# Mutational analysis of a minibinder against a staphylococcal pathogenicity island protein

The target was a pathogenicity island protein from Staphylococcus.

Target sequence: MNKHKLKKEILNYIKNHKETSFVEIERIFEENGFDYKGDGAYTSGNHENVVFWLGWNEEAFDIVAELKHDGLIEMNICPPMYYLIDGKSLNLPIVKSKNIKTDHWLPVAFTAV

Starting minibinder sequence: MTEEEREEYKKEARKKWEKSNSPEELELMKEAAKGFKRKPASQLQSLGGKLDKLFIQEYDPKAVLNQ

The predicted pose of the binder on its target:
Amino acid sequence: MNKHKLKKEILNYIKNHKETSFVEIERIFEENGFDYKGDGAYTSGNHENVVFWLGWNEEAFDIVAELKHDGLIEMNICPPMYYLIDGKSLNLPIVKSKNIKTDHWLPVAFTAV
Amino acid sequence: MTEEEREEYKKEARKKWEKSNSPEELELMKEAAKGFKRKPASQLQSLGGKLDKLFIQEYDPKAVLNQ
Repeated sequence: MNKHKLKKEILNYIKNHKETSFVEIERIFEENGFDYKGDGAYTSGNHENVVFWLGWNEEAFDIVAELKHDGLIEMNICPPMYYLIDGKSLNLPIVKSKNIKTDHWLPVAFTAV
Repeated sequence: MTEEEREEYKKEARKKWEKSNSPEELELMKEAAKGFKRKPASQLQSLGGKLDKLFIQEYDPKAVLNQ
């Protein structure tokens, strides 16, 4: 699968939906036969122990990272329900305070710029 | 679920979620989401050096909608 084609399809999806979760992007990967699974984690650079998503390989995260770097999408916090309606979430407590000592999940979704 | 039903569900979910969190909690979450980095899951403190299915939860979304 051509990485540039996936990036365009993901961007078009985000443009046509108000807020897109990581699970929605996984469905796009699956529909295109793209192997996204791996050992990577996408975490906060500002706070310790905050995890946005995990279980992707480098190429999969590169696609999202490139869209963000190019200024085409933004990442924003979102309700956990955005993930529950698609049947997949992280089994970690939700971020609620500073100085957490264990990994916590902060749900996020993408919007088009 | 239709795309219209999904969007209505998300709209209601955000409304309820914003009411269930204080402004201070929402601001902390927004600050945390401003910066990112990637690392191997083995470096997460809770994993003890390995990815575990305990961190990824899958379920039937129809069960959620029937609640």

All structures were predicted, and all effects on binding were computed from those models rather than measured.

## M29→L/K37→V/Q45→M

The variant M29→L/K37→V/Q45→M was expected to be a weaker binder than the starting design, which remained the reference. In helix 2, L29 still met the target's I77 and L106. In strand 1, V37 preserved backbone bonding to target T43 but lost contact with G45, while loop residue M45 lost a backbone hydrogen bond to target D103. No single mutation could be blamed.

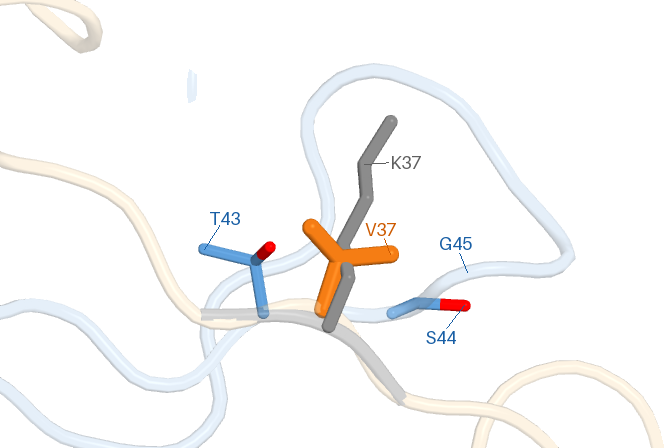
K37→V beside target T43, S44 and G45, with the old side chain gray, the new one orange and target residues blue. Only one of the repeated predictions is pictured each time, with dashes for its possible hydrogen bonds; the text counts only contacts that most of the models share.

## R14→H

R14→H, in helix 1, was expected to leave affinity about the same and was not kept. Histidine stayed against the target's P79 but gave up arginine's salt bridge to E19 and hydrogen bonds to Y82 and the I77 backbone. These polar interactions apparently contributed little net benefit.

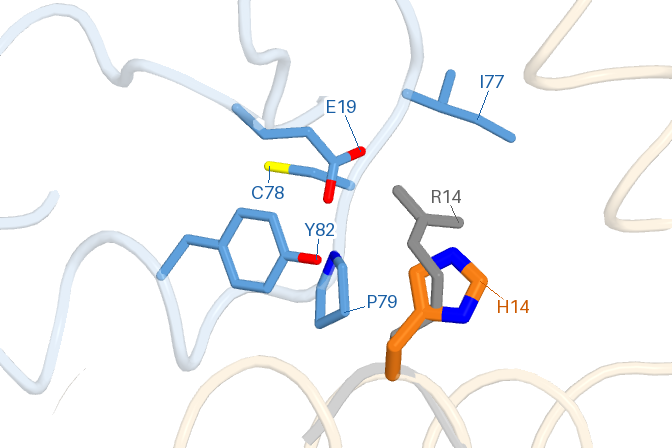
R14→H with target E19, I77, P79 and Y82.

## A33→F/K39→M/I56→S

Combining A33→F/K39→M/I56→S was expected to reduce affinity, so the reference stood. F33, in helix 2, reached the target's H47, V50, K98 and L106, and M39 preserved lysine's strand contacts. In strand 2, S56 exchanged isoleucine's packing against target L54 and K88 for hydrogen bonds to the S89 and L90 backbone. Losing that nonpolar contact may have outweighed the gains, although the mutations were not separated.

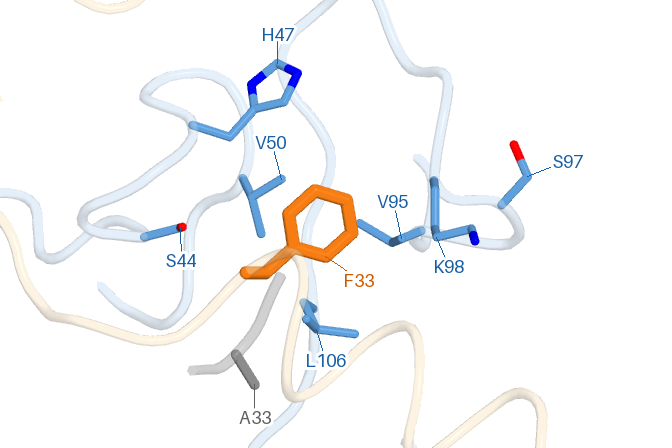
A33→F among target S44, H47, V50, K98 and L106.

## M29→E

M29→E was expected to give a weaker binder and was discarded. Glutamate lay against the target's I77 and L106, just as methionine had. The likely cost was chemical, since a carboxylate beside aliphatic side chains sheds water without gaining a polar partner.

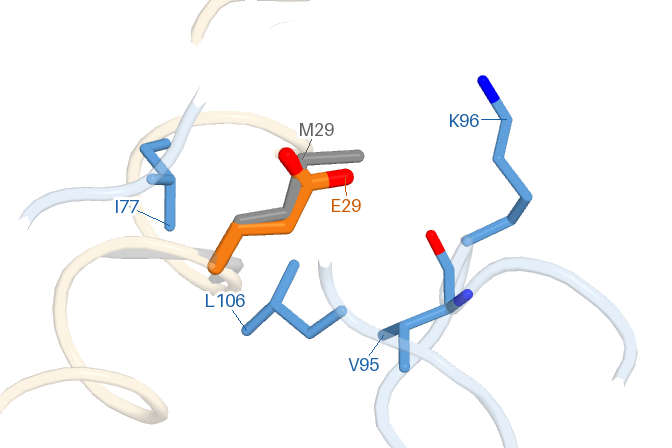
M29→E near target I77, V95, K96 and L106.

## E25→L/F55→Q

With E25→L/F55→Q, predicted affinity was essentially unchanged, and the reference was retained. L25, in helix 2, replaced a salt bridge to the target's K96 with packing against K96 and S97. Loop residue Q55 lost the ring's contacts with target L54 and L92 but held the backbone hydrogen bond to N91, suggesting that the ring was dispensable in this setting.

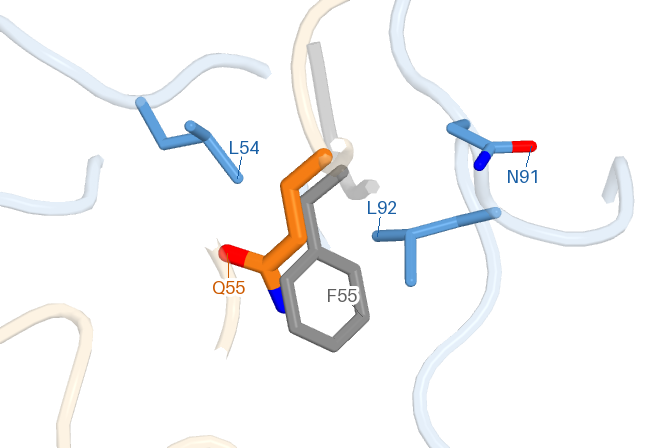
F55→Q alongside target L54, N91 and L92.

## L28→E/E58→D/Y59→R

The L28→E/E58→D/Y59→R variant was expected to bind about as well as the reference and was not adopted. E28, in helix 2, stayed against the target's S97 and K98 and added a hydrogen bond to the K98 backbone. R59 lost tyrosine's packing with target L84, G87 and K88, but D58 took over the backbone bond to G87, which may have partly compensated.

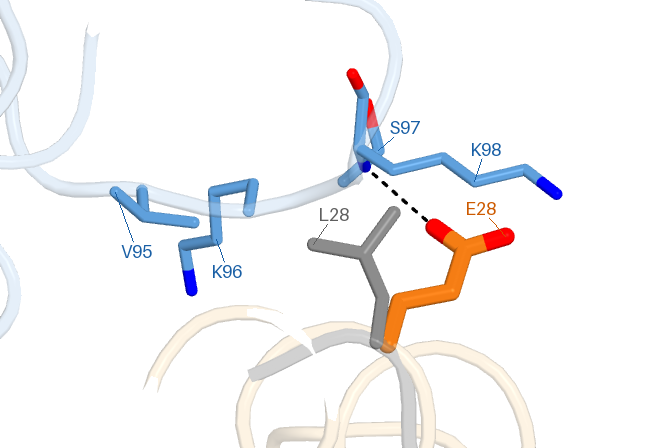
L28→E with target V95, K96, S97 and K98.

## R38→I

No appreciable change in affinity was expected from R38→I, which was set aside. From strand 1, isoleucine maintained contact with the target's Y42, F61 and D62 but could not form arginine's salt bridges to target E58 and D62. Covering this partly aromatic surface seemed to matter more than charge.

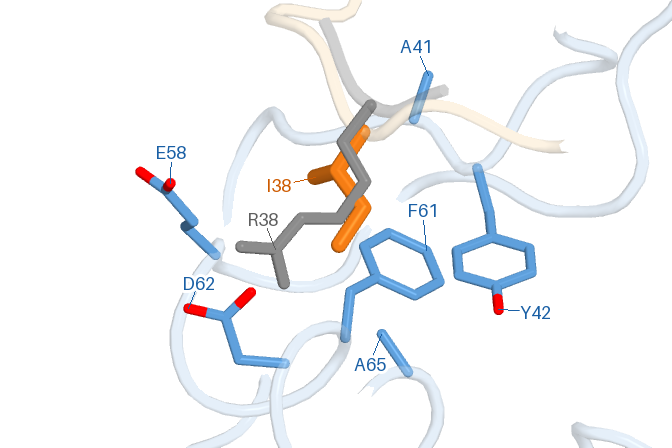
R38→I beside target Y42, E58, F61 and D62.

## K39→E

The charge reversal K39→E was expected to be neutral for binding and was not carried forward. Glutamate preserved the backbone pairing with the target's A41 and the contact with T43, to which it added a hydrogen bond. Such tolerance suited a strand position engaged mainly through its backbone.

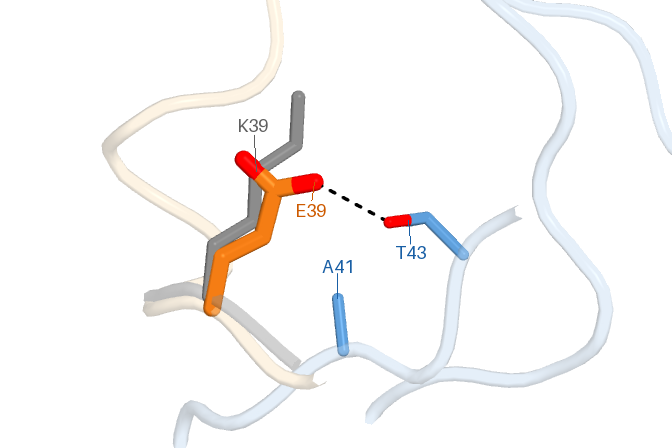
K39→E next to target A41 and T43.

## G35→D/F36→A/E58→Y

G35→D/F36→A/E58→Y was expected to enhance affinity and became the reference. Loop residue D35 kept its backbone bond to the target's G45 and added packing there. In strand 1, A36 touched target Y42 and F52, whereas phenylalanine had touched Y42 and K68. Y58, like the glutamate before it, rested on target K88, and the binder's Y59 shifted a hydrogen bond from target L84 to S89. The smaller residue at 36 may have let the strand settle better, but no mutation was tested alone.

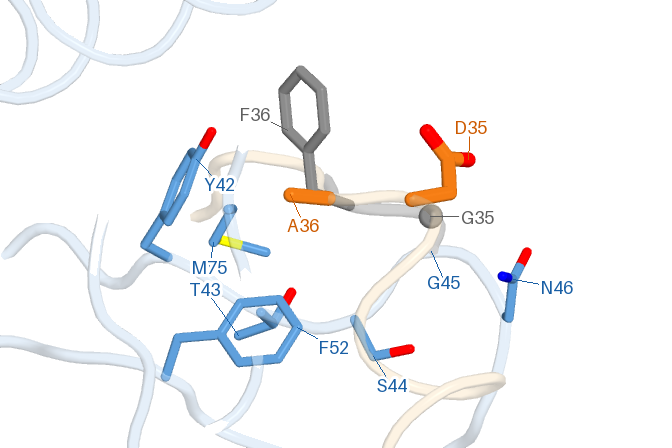
F36→A and G35→D with target Y42, G45, N46 and F52.

## W17→F

W17→F was expected to yield a comparable binder, leaving the reference in place. From helix 1, phenylalanine covered the same target stretch as tryptophan, I77 through P80. A smaller aromatic ring appeared sufficient for this nonpolar, proline-containing surface.

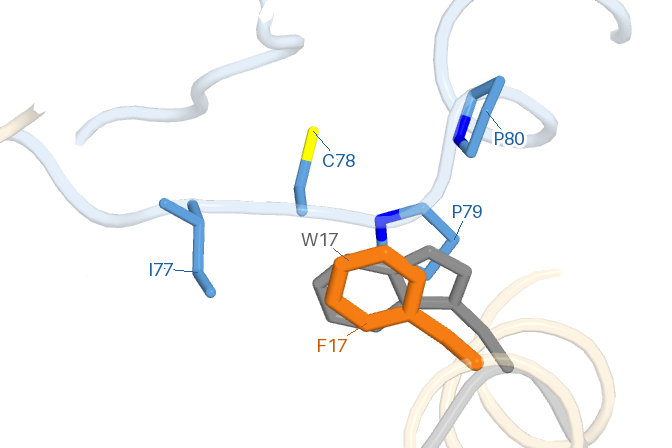
W17→F against target I77, C78, P79 and P80.

## L26→H/D35→M/R38→F

Predicted affinity held steady with L26→H/D35→M/R38→F, and the variant was not kept. Position 26, in helix 2, only grazed the target's I77 with either residue, and M35 reproduced aspartate's contacts with target G45. F38 lost the Y42 contact and D62 salt bridge on the target, lying instead against its G40, E58 and F61. Neither binder position 35 nor 38 seemed to require a charge.

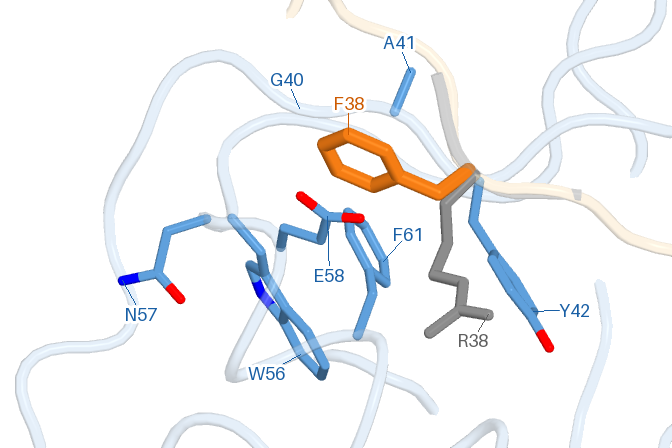
R38→F near target G40, Y42, E58 and F61.

## A36→L/Y59→K

The pair A36→L/Y59→K was expected to reduce affinity and was dropped. L36 retained the target's Y42 and F52 and also reached M75. K59, just past strand 2, made no lasting contact, whereas tyrosine had lain against target L84, G87 and K88 and hydrogen-bonded to G87 and S89. That loss was a plausible cause, but the earlier variant containing Y59→R had been tolerated, so the accompanying mutations, including added bulk at 36, may have mattered.

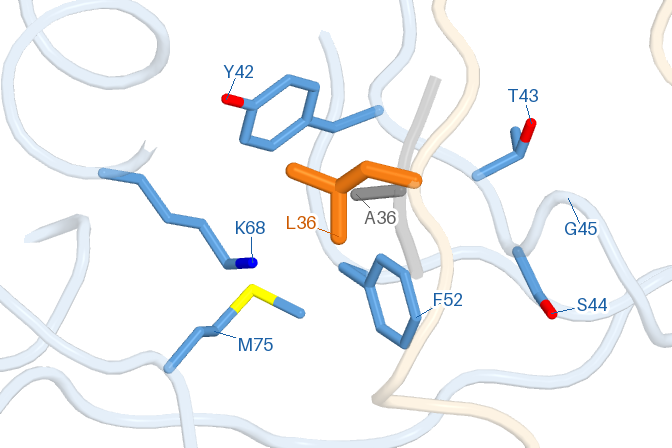
A36→L among target Y42, F52, K68 and M75.

## I56→Y

The I56→Y variant was expected to be a stronger binder and replaced the reference. Tyrosine kept isoleucine's contacts with the target's L54 and K88, extended to W53 and L90, and hydrogen-bonded to the L54 backbone. The binder's neighbouring F55 also gained contact with target G55. Here the gain belonged to one mutation, probably because the ring filled a largely hydrophobic site while its hydroxyl found a polar partner.

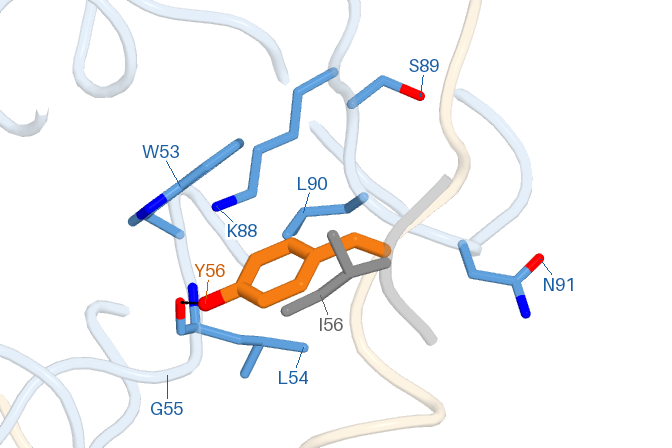
I56→Y with target W53, L54, K88 and L90.

## E7→T/Y59→H

A weaker binder was expected from E7→T/Y59→H, which was not retained. E7, in helix 1, had only brushed the target's H17, so threonine had little to lose. H59 gave up all of tyrosine's stable interactions with target L84 and G87 through S89. Nearby, binder F55 lost its backbone bond to target N91, and binder Y56 its contact with target W53, suggesting that the change at 59 had unsettled the surrounding segment.

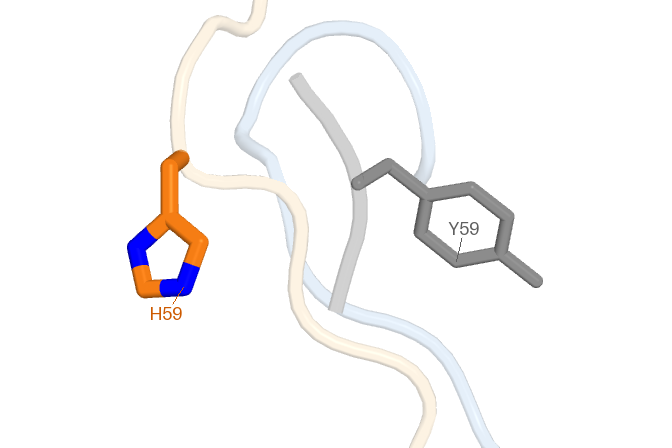
Y59→H with the old binder laid onto the new pose and no target residue close enough to draw.

## K10→R/L54→D

Together, K10→R/L54→D were expected to enhance affinity, and both entered the reference. In helix 1, R10 kept the hydrogen bond to the target's E19 backbone and the contacts with Y82 and I85, gaining packing against E19 but losing the salt bridge to E24. The binder's loop residue D54 formed a backbone hydrogen bond to target N91, which leucine had scarcely reached. Either the broader arginine contact or a better seated loop could have been responsible.

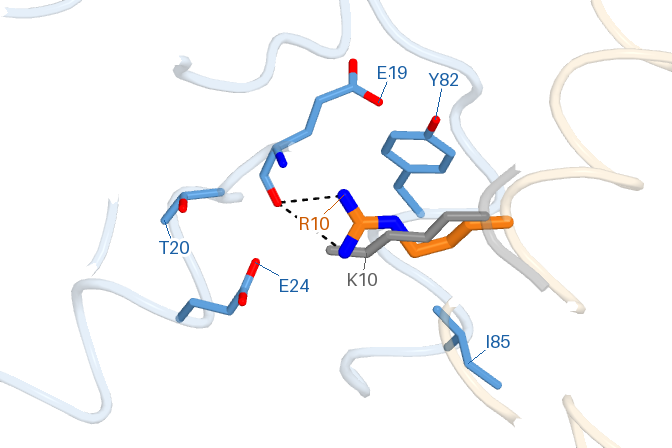
K10→R beside target E19, E24, Y82 and I85.

## E3→L

E3→L was expected to have little effect on affinity and was left out. Near the start of helix 1, glutamate had made only a marginal contact with the target's H17 in the reference, and leucine made no persistent one. The position appeared peripheral.

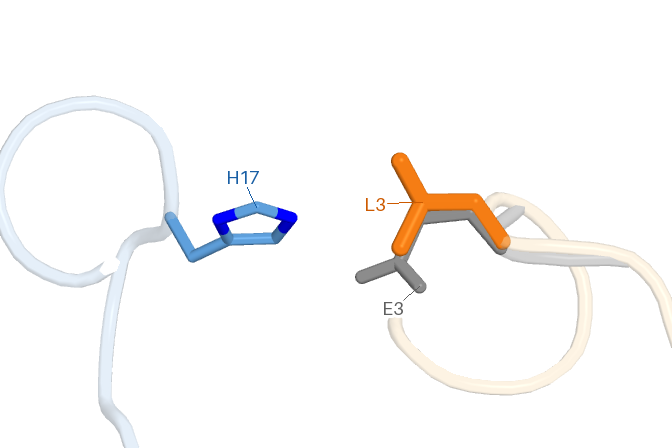
E3→L and target H17.

## K11→E/F55→S/Y58→I

K11→E/F55→S/Y58→I was expected to reduce affinity, and the reference was unchanged. E11, in helix 1, gained a salt bridge to the target's K18, and I58 still met target K88. S55 kept its backbone bond to target N91 but lost the ring's packing on L54 and G55. Binder Y56 also parted from target W53, and binder Y9 from target M81 and I85. Because a variant with glutamine at 55 had been tolerated, these wider losses may have mattered more than the missing ring alone.

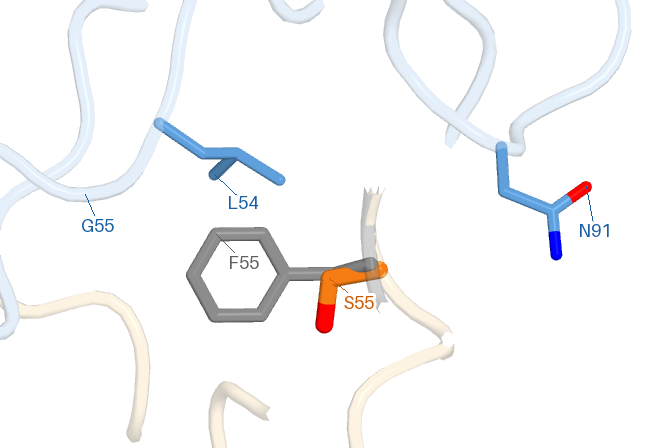
F55→S with target L54, G55 and N91.

## A13→M

A13→M was expected to bind much like the reference and was not adopted. In helix 1, both alanine and methionine touched the target's M81. The longer side chain found no further partner, which probably explained the lack of benefit.

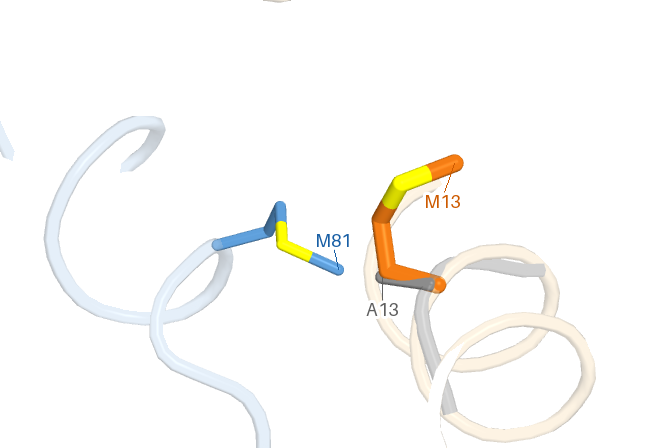
A13→M beside target M81.

## The final design and the target's preferences

The best design carried K10→R/G35→D/F36→A/L54→D/I56→Y/E58→Y. It was expected to be a far stronger binder than the starting design, and its interface was predicted with confidence.

Final sequence: MTEEEREEYRKEARKKWEKSNSPEELELMKEAAKDAKRKPASQLQSLGGKLDKDFYQYYDPKAVLNQ

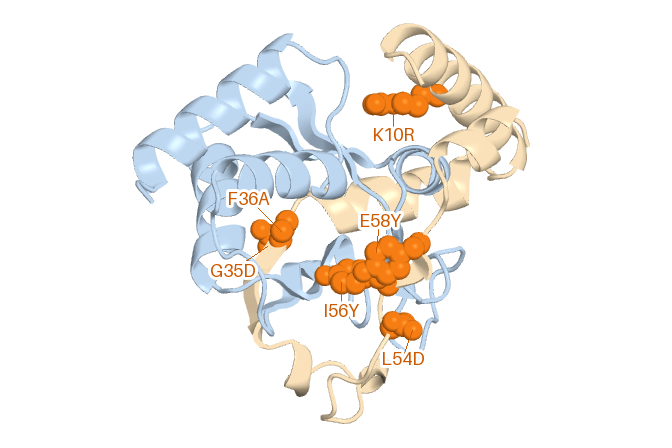
The final complex, with the target pale blue, the binder pale orange and side chains that differ from the start as orange spheres.

The predictions favored a binder that paired backbones with the target, through binder residues 35 to 39 along target A41 to G45, and binder residues 55 to 59 along target G87 to N91. The clearest side-chain preference was tyrosine at binder position 56, combining hydrophobic packing with a hydrogen bond. Tyrosine at 59 appeared to help hold that segment in place. D35, A36 and Y58 were favored as a group, as were R10 and D54, without individual credit.

On the binder's helices, the models supported an aromatic ring at 17 against target I77 to P80, and methionine at 29 against target I77 and L106. Binder positions 3, 13, 14, 38 and 39 accepted the substitutions tried, and several salt bridges were lost without predicted cost. The predictions argued against a negative charge at 29 and, less certainly because other mutations accompanied them, against serine at 55 or 56 and lysine or histidine at 59.